# Variants of a nanobody against a C2 domain-containing protein

The target was a C2 domain-containing protein from Protacanthopterygii.

Target sequence: MTSHTLSLGLLFIGALSLVHCDQYYGHVRVWGISATNLNGDILSQPDPYVKVWCGPAFGGMTSLLKNQANPTWPGEFNFLDIIHKSVLKLEVWDDDNGPDDRLGTCTTTIRKGTNIETCHLKKGILYYTYSYEKSSYDQDD

Starting nanobody, numbered sequentially: EVQLVESGGGVVQPGGSLRLSCAASGFTFSSYGMYWYRQAAGIERELIAYIDDDGNTHYVDSVKGRFTISRDNSENTMYLQMNSLRAEDTGLYYCARGTDDSSGWSSSVSSIIHWGQGTLVTVSS

In silico complex, binder last:
């Protein structure tokens, strides 16, 4: 008679296990950040830099490139323990004598693998590449 | 809470016209770029048109010259005027919003976080 009670308890445990299976964490790498035509049709050249976030995490910023409407920024950004479907955000800024101006903001919901992105700003286009790979912790080797 | 509600879909003959509306609430509408996407059966959503907060527009080639995106910031409403409709224009039409008031635009669906429910357009003879 006790077997029926135990079977019911096991069903509840099994149902809870199924709820967890769709979440995972991974490593986001961002590189290949460049832009074109950031000055639009004005004559002055910006002093551009880029700030990078992934989910709640701030990854830092690129170096400043003086007087460049078509910059290419070296280096990369790395984010550990990023939950799947997090939002990657890049803000393009112009260093100025006064307060810096934001030239635009680009976002994407991260996807597995390596992804090449294009984001059209009010002036110019931002290009960047990111990858998202499951963490070794999530792989349970 | 961001809400986007599409309306104006229906059945129309080839060569006909429809006007879609997207009523927006829960954010400062005049500060954001807005999108129209469409989804045919069995296909991923595709960008149709974009309008920024200053009213500058972008169209994909397949609708250029036939579709017009516009906005009325006093009514918190975006529109899509669709003329010279073709059978290939059949699908669910979604309005969408960018992530913040300075957002750039992309053709990738992964760049969009805020979607409406869609309004169905059927072009058939």
């Amino acid at each position: 008679m006790t077997s029926h009670t135990l079977s019911l308890g096991l069903l509840f445990i099994g149902a809870l296990s199924l709820v967890h299976c769709d979440q995972y964490y991974g490593h986001v790498r961002v590189w290949g950040i460049s832009a074109t035509n950031l000055n639009g049709d004005i004559l002055s050249q910006p002093d551009p830099y880029v700030k990078v976030w992934c989910g709640p995490a701030f990854g830092g910023m690129t170096s400043l490139l003086k007087n460049q409407a078509n910059p290419t920024w070296p280096g990369e950004f790395n984010f550990l323990d990023i939950i799947h479907k997090s939002v990657l955000k890049l803000e393009v800024w112009d260093d100025d004598n006064g307060p810096d101006d934001r030239l635009g903001t680009c976002t994407t919901t991260i996807r597995k693998g390596t992804n090449i992105e294009t984001c059209h700003l009010k002036k110019g286009i931002l290009y960047y590449t990111y990858s998202y790979e499951k963490s070794s912790y999530d792989q349970d080797d | 809470e961001v809400q986007l509600v599409e309306s104006g879909g229906g059945v129309v003959q080839p060569g006909g016209s429809l006007r879609l509306s997207c009523a927006a609430s829960g954010f400062t509408f005049s500060s954001y770029g807005m999108y129209w996407y469409r989804q045919a059966a069995g296909i991923e959503r595709e960008l149709i048109a974009y309008i920024d907060d200053d009213g500058n527009t972008h169209y994909v080639d397949s609708v250029k010259g036939r579709f017009t995106i516009s906005r009325d910031n006093s009514e918190n409403t975006m529109y899509l005027q669709m003329n010279s409709l073709r059978a290939e224009d059949t699908g669910l039409y979604y309005c969408a919003r960018g992530t913040d008031d300075s957002s750039g635009w992309s053709s990738s669906v992964s760049s969009i976080i805020h979607w409406g429910q869609g309004t169905l357009v059927t072009v058939s003879s």

All structures and effects on binding described here were computed predictions, not laboratory measurements.

## 1. D53E and S102V

The binder's Asp53, in CDR2, formed a salt bridge with target Lys122, while its Ser102, in CDR3, hydrogen-bonded to target Arg102 and Thr105. With D53E and S102V, the modelled complex seemed more loosely bound than the starting design. The variant could not be placed reliably, leaving the cause unresolved.

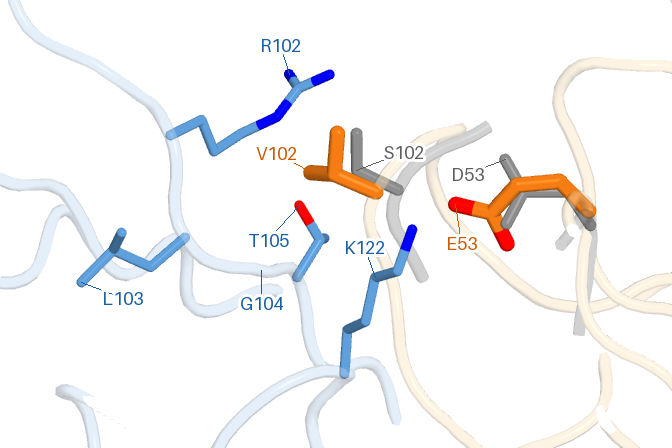
D53E and S102V near target Arg102, Thr105 and Lys122, with old side chains gray, new ones orange and target residues blue. These views use one predicted model apiece and draw its polar contacts as dashes; the text counts only contacts that most of the models share.

## 2. T99F

Thr99 of CDR3 rested against target Thr107. When introduced into this binder, T99F greatly improved predicted binding, and the variant became the incumbent. The ring lay across target Val87, Thr107 and Thr108, probably burying more strand surface than threonine could. The binder also shifted, gaining salt bridges from Asp52 and Asp101 to target Lys122 and Lys89, respectively, while its Ser110 lost hydrogen bonds.

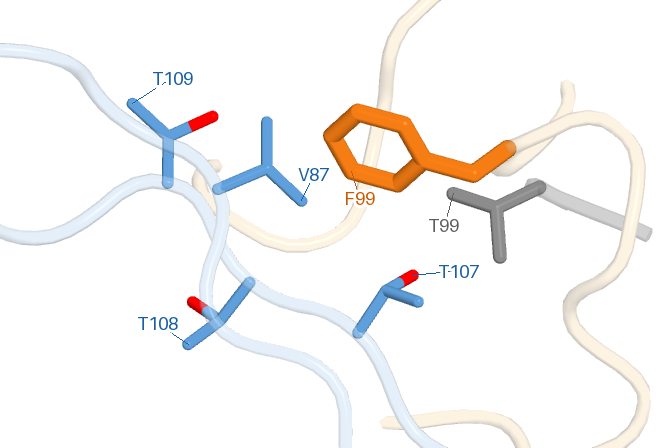
T99F beside target Val87, Thr107 and Thr108.

## 3. D52W and G104N

Binder Asp52 paired with target Lys122, and binder Gly104 shared a backbone hydrogen bond with target Thr105. D52W and G104N were predicted to leave the nanobody binding far less tightly. No dependable arrangement emerged; lost charge or a crowded backbone could have been responsible.

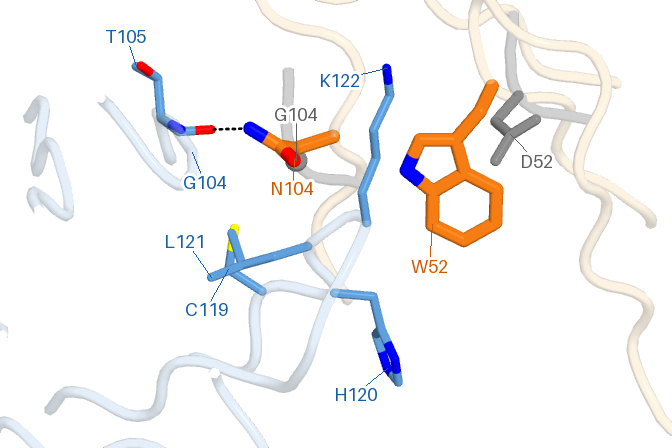
D52W and G104N near target Thr105, His120 and Lys122.

## 4. S107R

Ser107 of CDR3 had no consistent partner on the target. With S107R, the computed complex seemed more loosely bound. Arginine found no partner either, while binder Asp101 lost target Lys89, and binder Ser102 and Ser103 lost hydrogen bonds to target Thr105, suggesting an indirect disturbance of the loop.

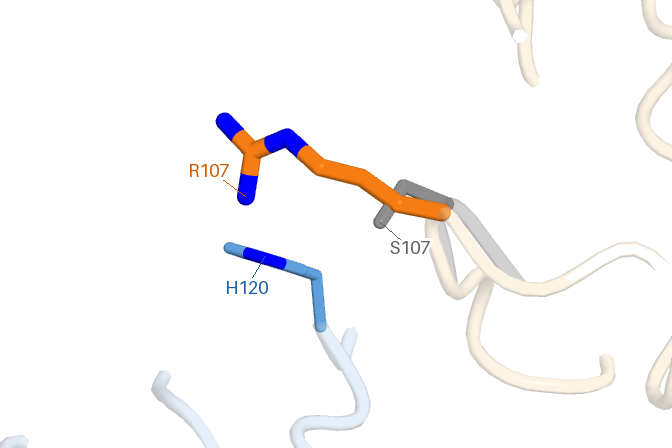
S107R near target His120.

## 5. D53W

Binder Asp53 was salt-bridged to target Lys122. Introduced alone, D53W severely impaired predicted binding. No reliable binding mode remained, plausibly because a bulky, neutral indole could not replace a carboxylate beside lysine.

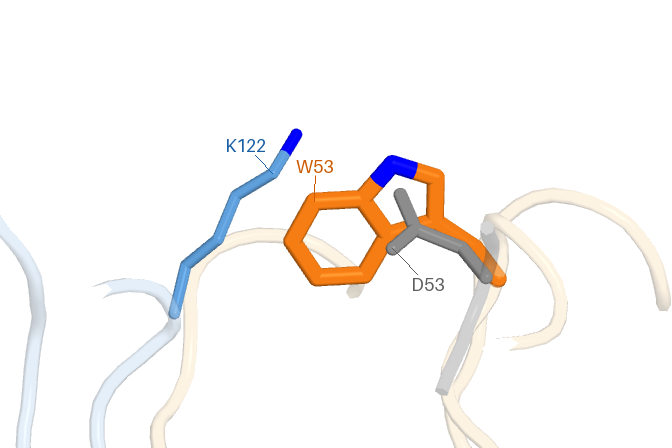
D53W beside target Lys122.

## 6. F99P

Binder Phe99 covered target Val87, Thr107 and Thr108. F99P was expected to leave the binder holding the target far less tightly. Proline reached only Thr107, and the salt bridges gained with phenylalanine disappeared. Its small ring and constrained backbone probably could not support the shifted arrangement.

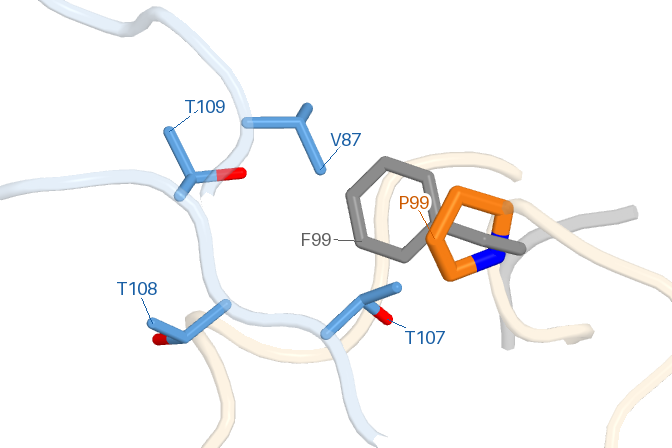
F99P against target Val87, Thr107 and Thr108.

## 7. S103N and S106Y

In CDR3, Ser103 and Ser106 hydrogen-bonded to the backbones of target Thr105 and Thr118, respectively. With S103N and S106Y, the predicted complex seemed much more loosely bound. Its geometry was uncertain, but either larger side chain may have fitted poorly so near the target's main chain.

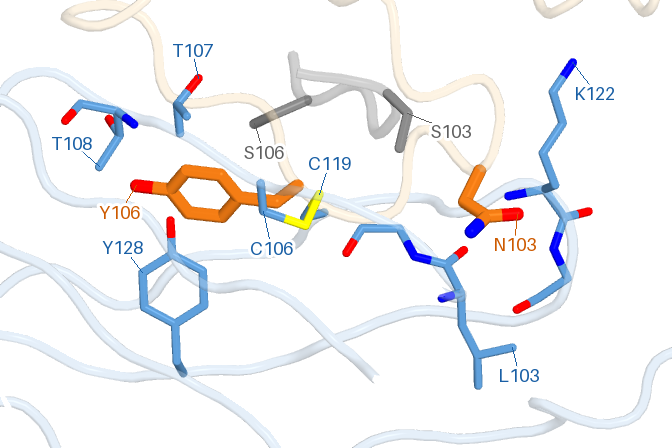
S103N and S106Y, laid onto the incumbent's pose, near target Cys106, Thr107 and Cys119.

## 8. D100E and I113A

Neither Asp100 nor Ile113 of CDR3 touched the target consistently in the incumbent. Introduced together, D100E and I113A improved predicted binding, and both were carried forward. Glu100 took over the salt bridge to target Lys89 from binder Asp101, whereas Ala113 remained without a partner. Glutamate's longer reach offered a plausible explanation, although neither edit was tested alone.

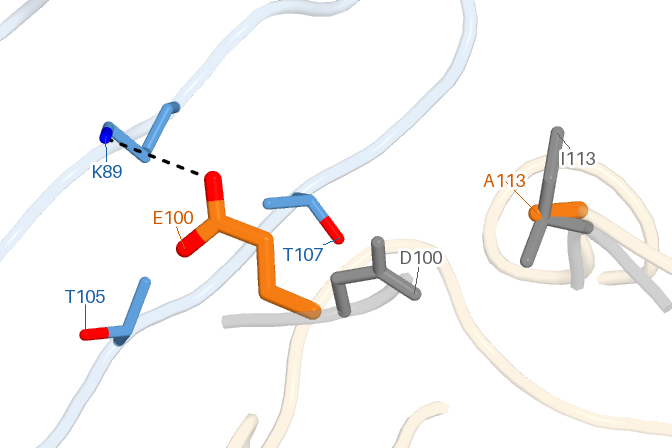
D100E and I113A with target Lys89, Thr105 and Thr107.

## 9. W105N

Trp105 of CDR3 lay against target His120 and shared a backbone hydrogen bond with it. According to the prediction, W105N left the nanobody binding far less tightly. It adopted no convincing position, suggesting that the broad indole surface helped to seat the loop.

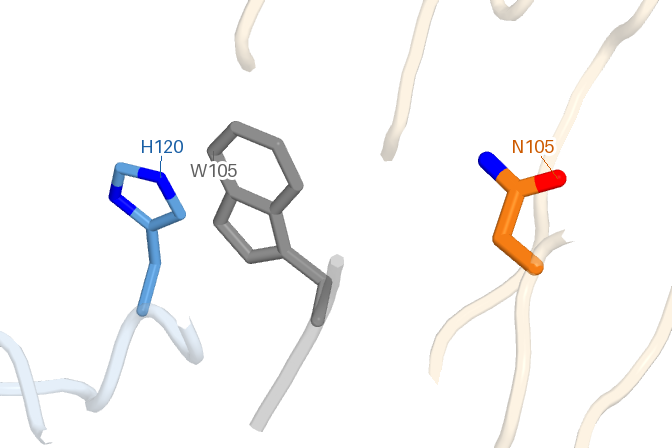
W105N, laid onto the incumbent's pose, beside target His120.

## 10. D52E

In the incumbent, Asp52 of CDR2 only grazed target Lys122. With D52E, the modelled complex seemed about as tightly bound, and the edit was not kept. Glu52 formed a salt bridge with that lysine, but target Lys89 passed from binder Glu100 back to Asp101, so gains and losses may have cancelled.

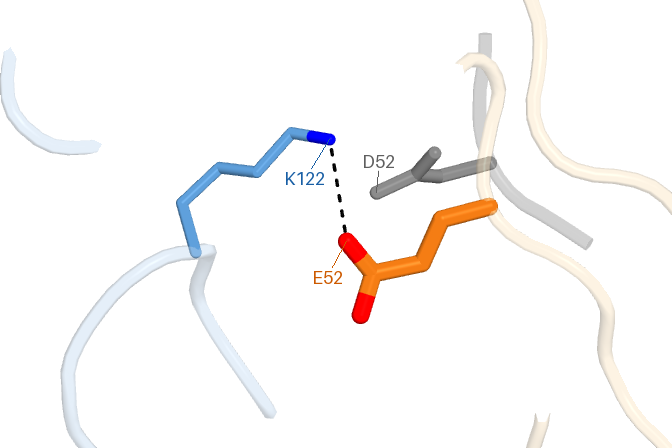
D52E beside target Lys122.

## 11. D101E and V109S

Asp101 and Val109 of CDR3 lacked stable target contacts in the incumbent. When introduced, D101E and V109S had essentially no effect on predicted binding and were not retained. Neither replacement engaged the target, which probably explained the tolerance.

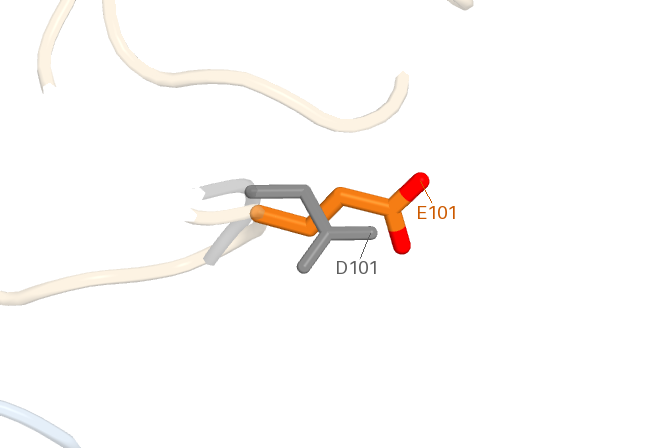
D101E, with no target residue close enough to be drawn.

## 12. H58F and S107R

His58 of CDR2 and Ser107 of CDR3 made no persistent contact with the target. H58F and S107R were predicted to leave the nanobody binding more tightly, and this variant became the incumbent. Phe58 found no partner and Arg107 merely brushed target His120, but binder Asp101 and Ser103 engaged target Arg102, and binder Glu100 settled against target Thr105. The benefit therefore appeared indirect. Since S107R alone had fared worse earlier, either H58F or the changed background may have mattered.

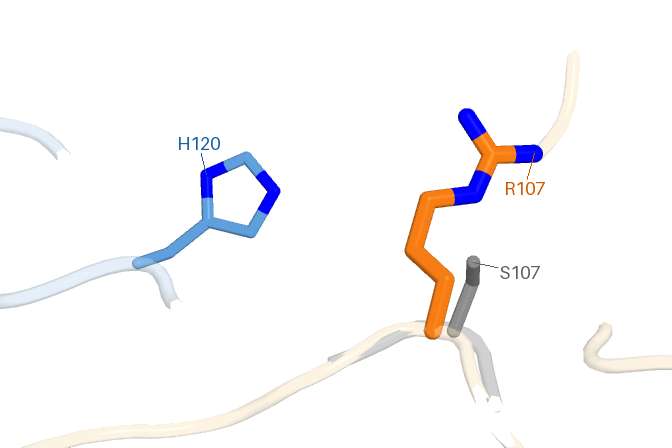
S107R beside target His120.

## 13. G104M

Gly104 of CDR3 lightly touched target Thr105, Cys119, His120 and Leu121. With G104M, the computed complex seemed far more loosely bound. The binder could not be positioned with confidence, probably because this confined site left no room for a long side chain.

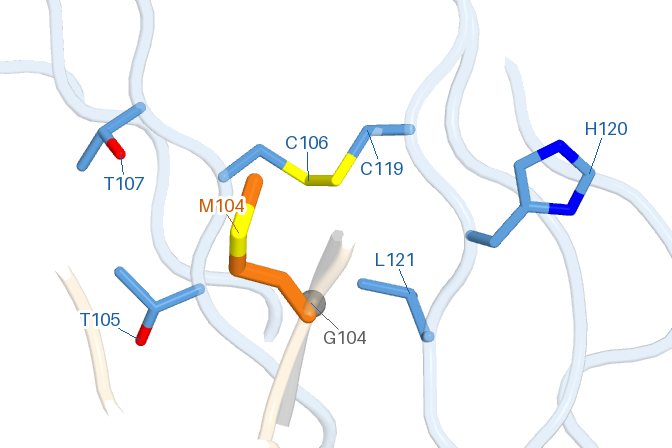
G104M among target Thr105, Cys119, His120 and Leu121.

## 14. S103V and S108N

Binder Ser103 hydrogen-bonded to target Arg102 and the Thr105 backbone, while binder Ser108 skimmed target Arg111 and Glu117. Introduced together, S103V and S108N greatly impaired predicted binding. Val103 made a backbone hydrogen bond with target Thr105 and Asn108 bonded to target Glu117, but binder Glu100 lost its salt bridge and binder Asp101 approached the like-charged target Glu91. Removing the Ser103 hydroxyl may have unsettled the loop, although S108N could also have contributed.

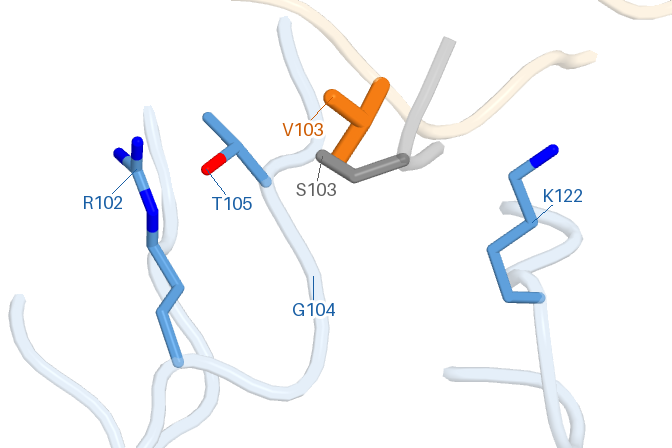
S103V near target Arg102, Gly104 and Thr105.

## 15. E100Q

Binder Glu100 paired with target Lys89 and leaned on target Thr105. E100Q was expected to leave the nanobody binding less tightly. Glutamine, similar in size but neutral, held neither contact, implying that this position needed charge as well as reach.

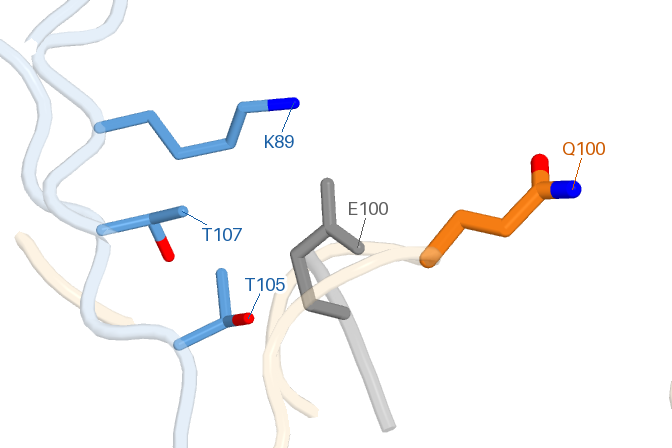
E100Q near target Lys89, Thr105 and Thr107.

## 16. S102E and W105I

Binder Ser102 made only marginal contact with target Lys122, while binder Trp105 rested on target His120. With S102E and W105I, the modelled complex seemed much more loosely bound. No trustworthy structure resulted. This echoed the earlier loss of tryptophan, though the added glutamate could not be excluded as a cause.

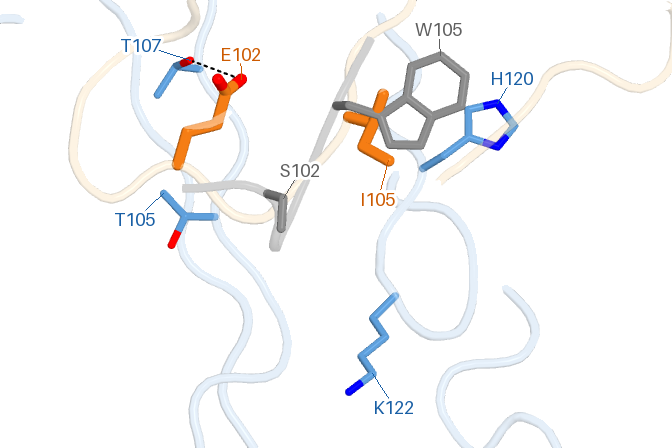
S102E and W105I near target Thr105, His120 and Lys122.

## 17. D53Q and S102Q

Binder Asp53 formed a salt bridge with target Lys122, which binder Ser102 scarcely reached. When introduced into this binder, D53Q and S102Q impaired predicted binding. Gln102 hydrogen-bonded to target Thr107, but Gln53 had no lasting partner, and binder Asp52 and Glu100 lost their salt bridges. Reduced negative charge in CDR2 was a plausible cause, though not one tested in isolation.

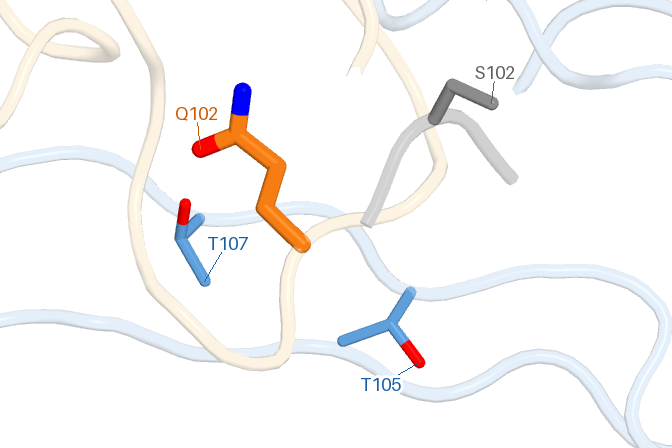
S102Q near target Thr105 and Thr107, with the incumbent laid onto the new pose.

## 18. S106T

Binder Ser106 hydrogen-bonded to the backbone of target Thr118. In the prediction, S106T left the nanobody binding less tightly. Threonine instead pressed against target Cys119, while binder Asp52 and Asp101 lost salt bridges and binder Glu100 neared target Glu91. The extra methyl group probably displaced the loop.

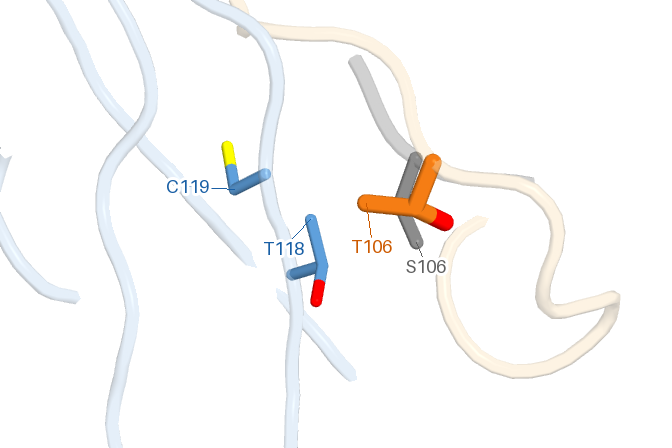
S106T beside target Thr118 and Cys119.

## The final design and the target's preferences

Variant 12 ranked best overall. It carried H58F, T99F, D100E, S107R and I113A, and was predicted to bind far better than the starting design.

Final sequence: EVQLVESGGGVVQPGGSLRLSCAASGFTFSSYGMYWYRQAAGIERELIAYIDDDGNTFYVDSVKGRFTISRDNSENTMYLQMNSLRAEDTGLYYCARGFEDSSGWSRSVSSIAHWGQGTLVTVSS

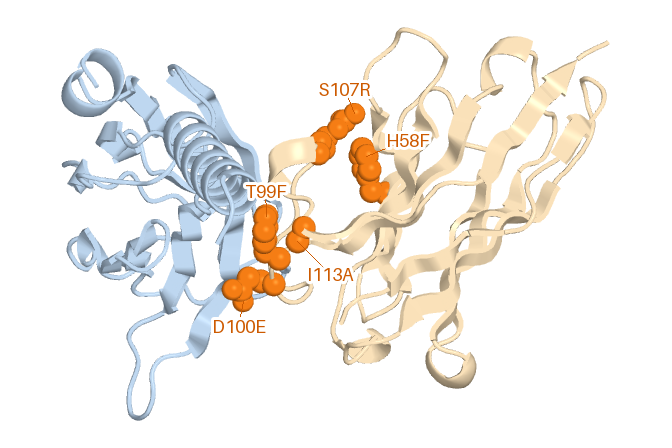
The final complex, with the target pale blue, the binder pale orange and side chains differing from the start as orange spheres.

The predictions favored a binder that laid CDR3 along the target's strands and met the surrounding positive charges with acidic side chains. Aspartates at binder positions 52 to 54 converged on target Lys122, with glutamate tolerated at 52, while binder Glu100 and Asp101 paired with target Lys89 and Arg102. Large aromatic residues suited two sites: binder Phe99 over target Val87 and Thr107, and binder Trp105 against target His120.

Where the chains ran close, the predictions favored small binder residues, namely glycine at 104 and hydrogen-bonding serines at 103 and 106. Binder Ser110, never varied, added hydrogen bonds to target Thr109 and Arg111. The changes to avoid were removing either aromatic ring, enlarging the small residues at 103, 104 and 106, and neutralizing the acids that faced the target's lysines.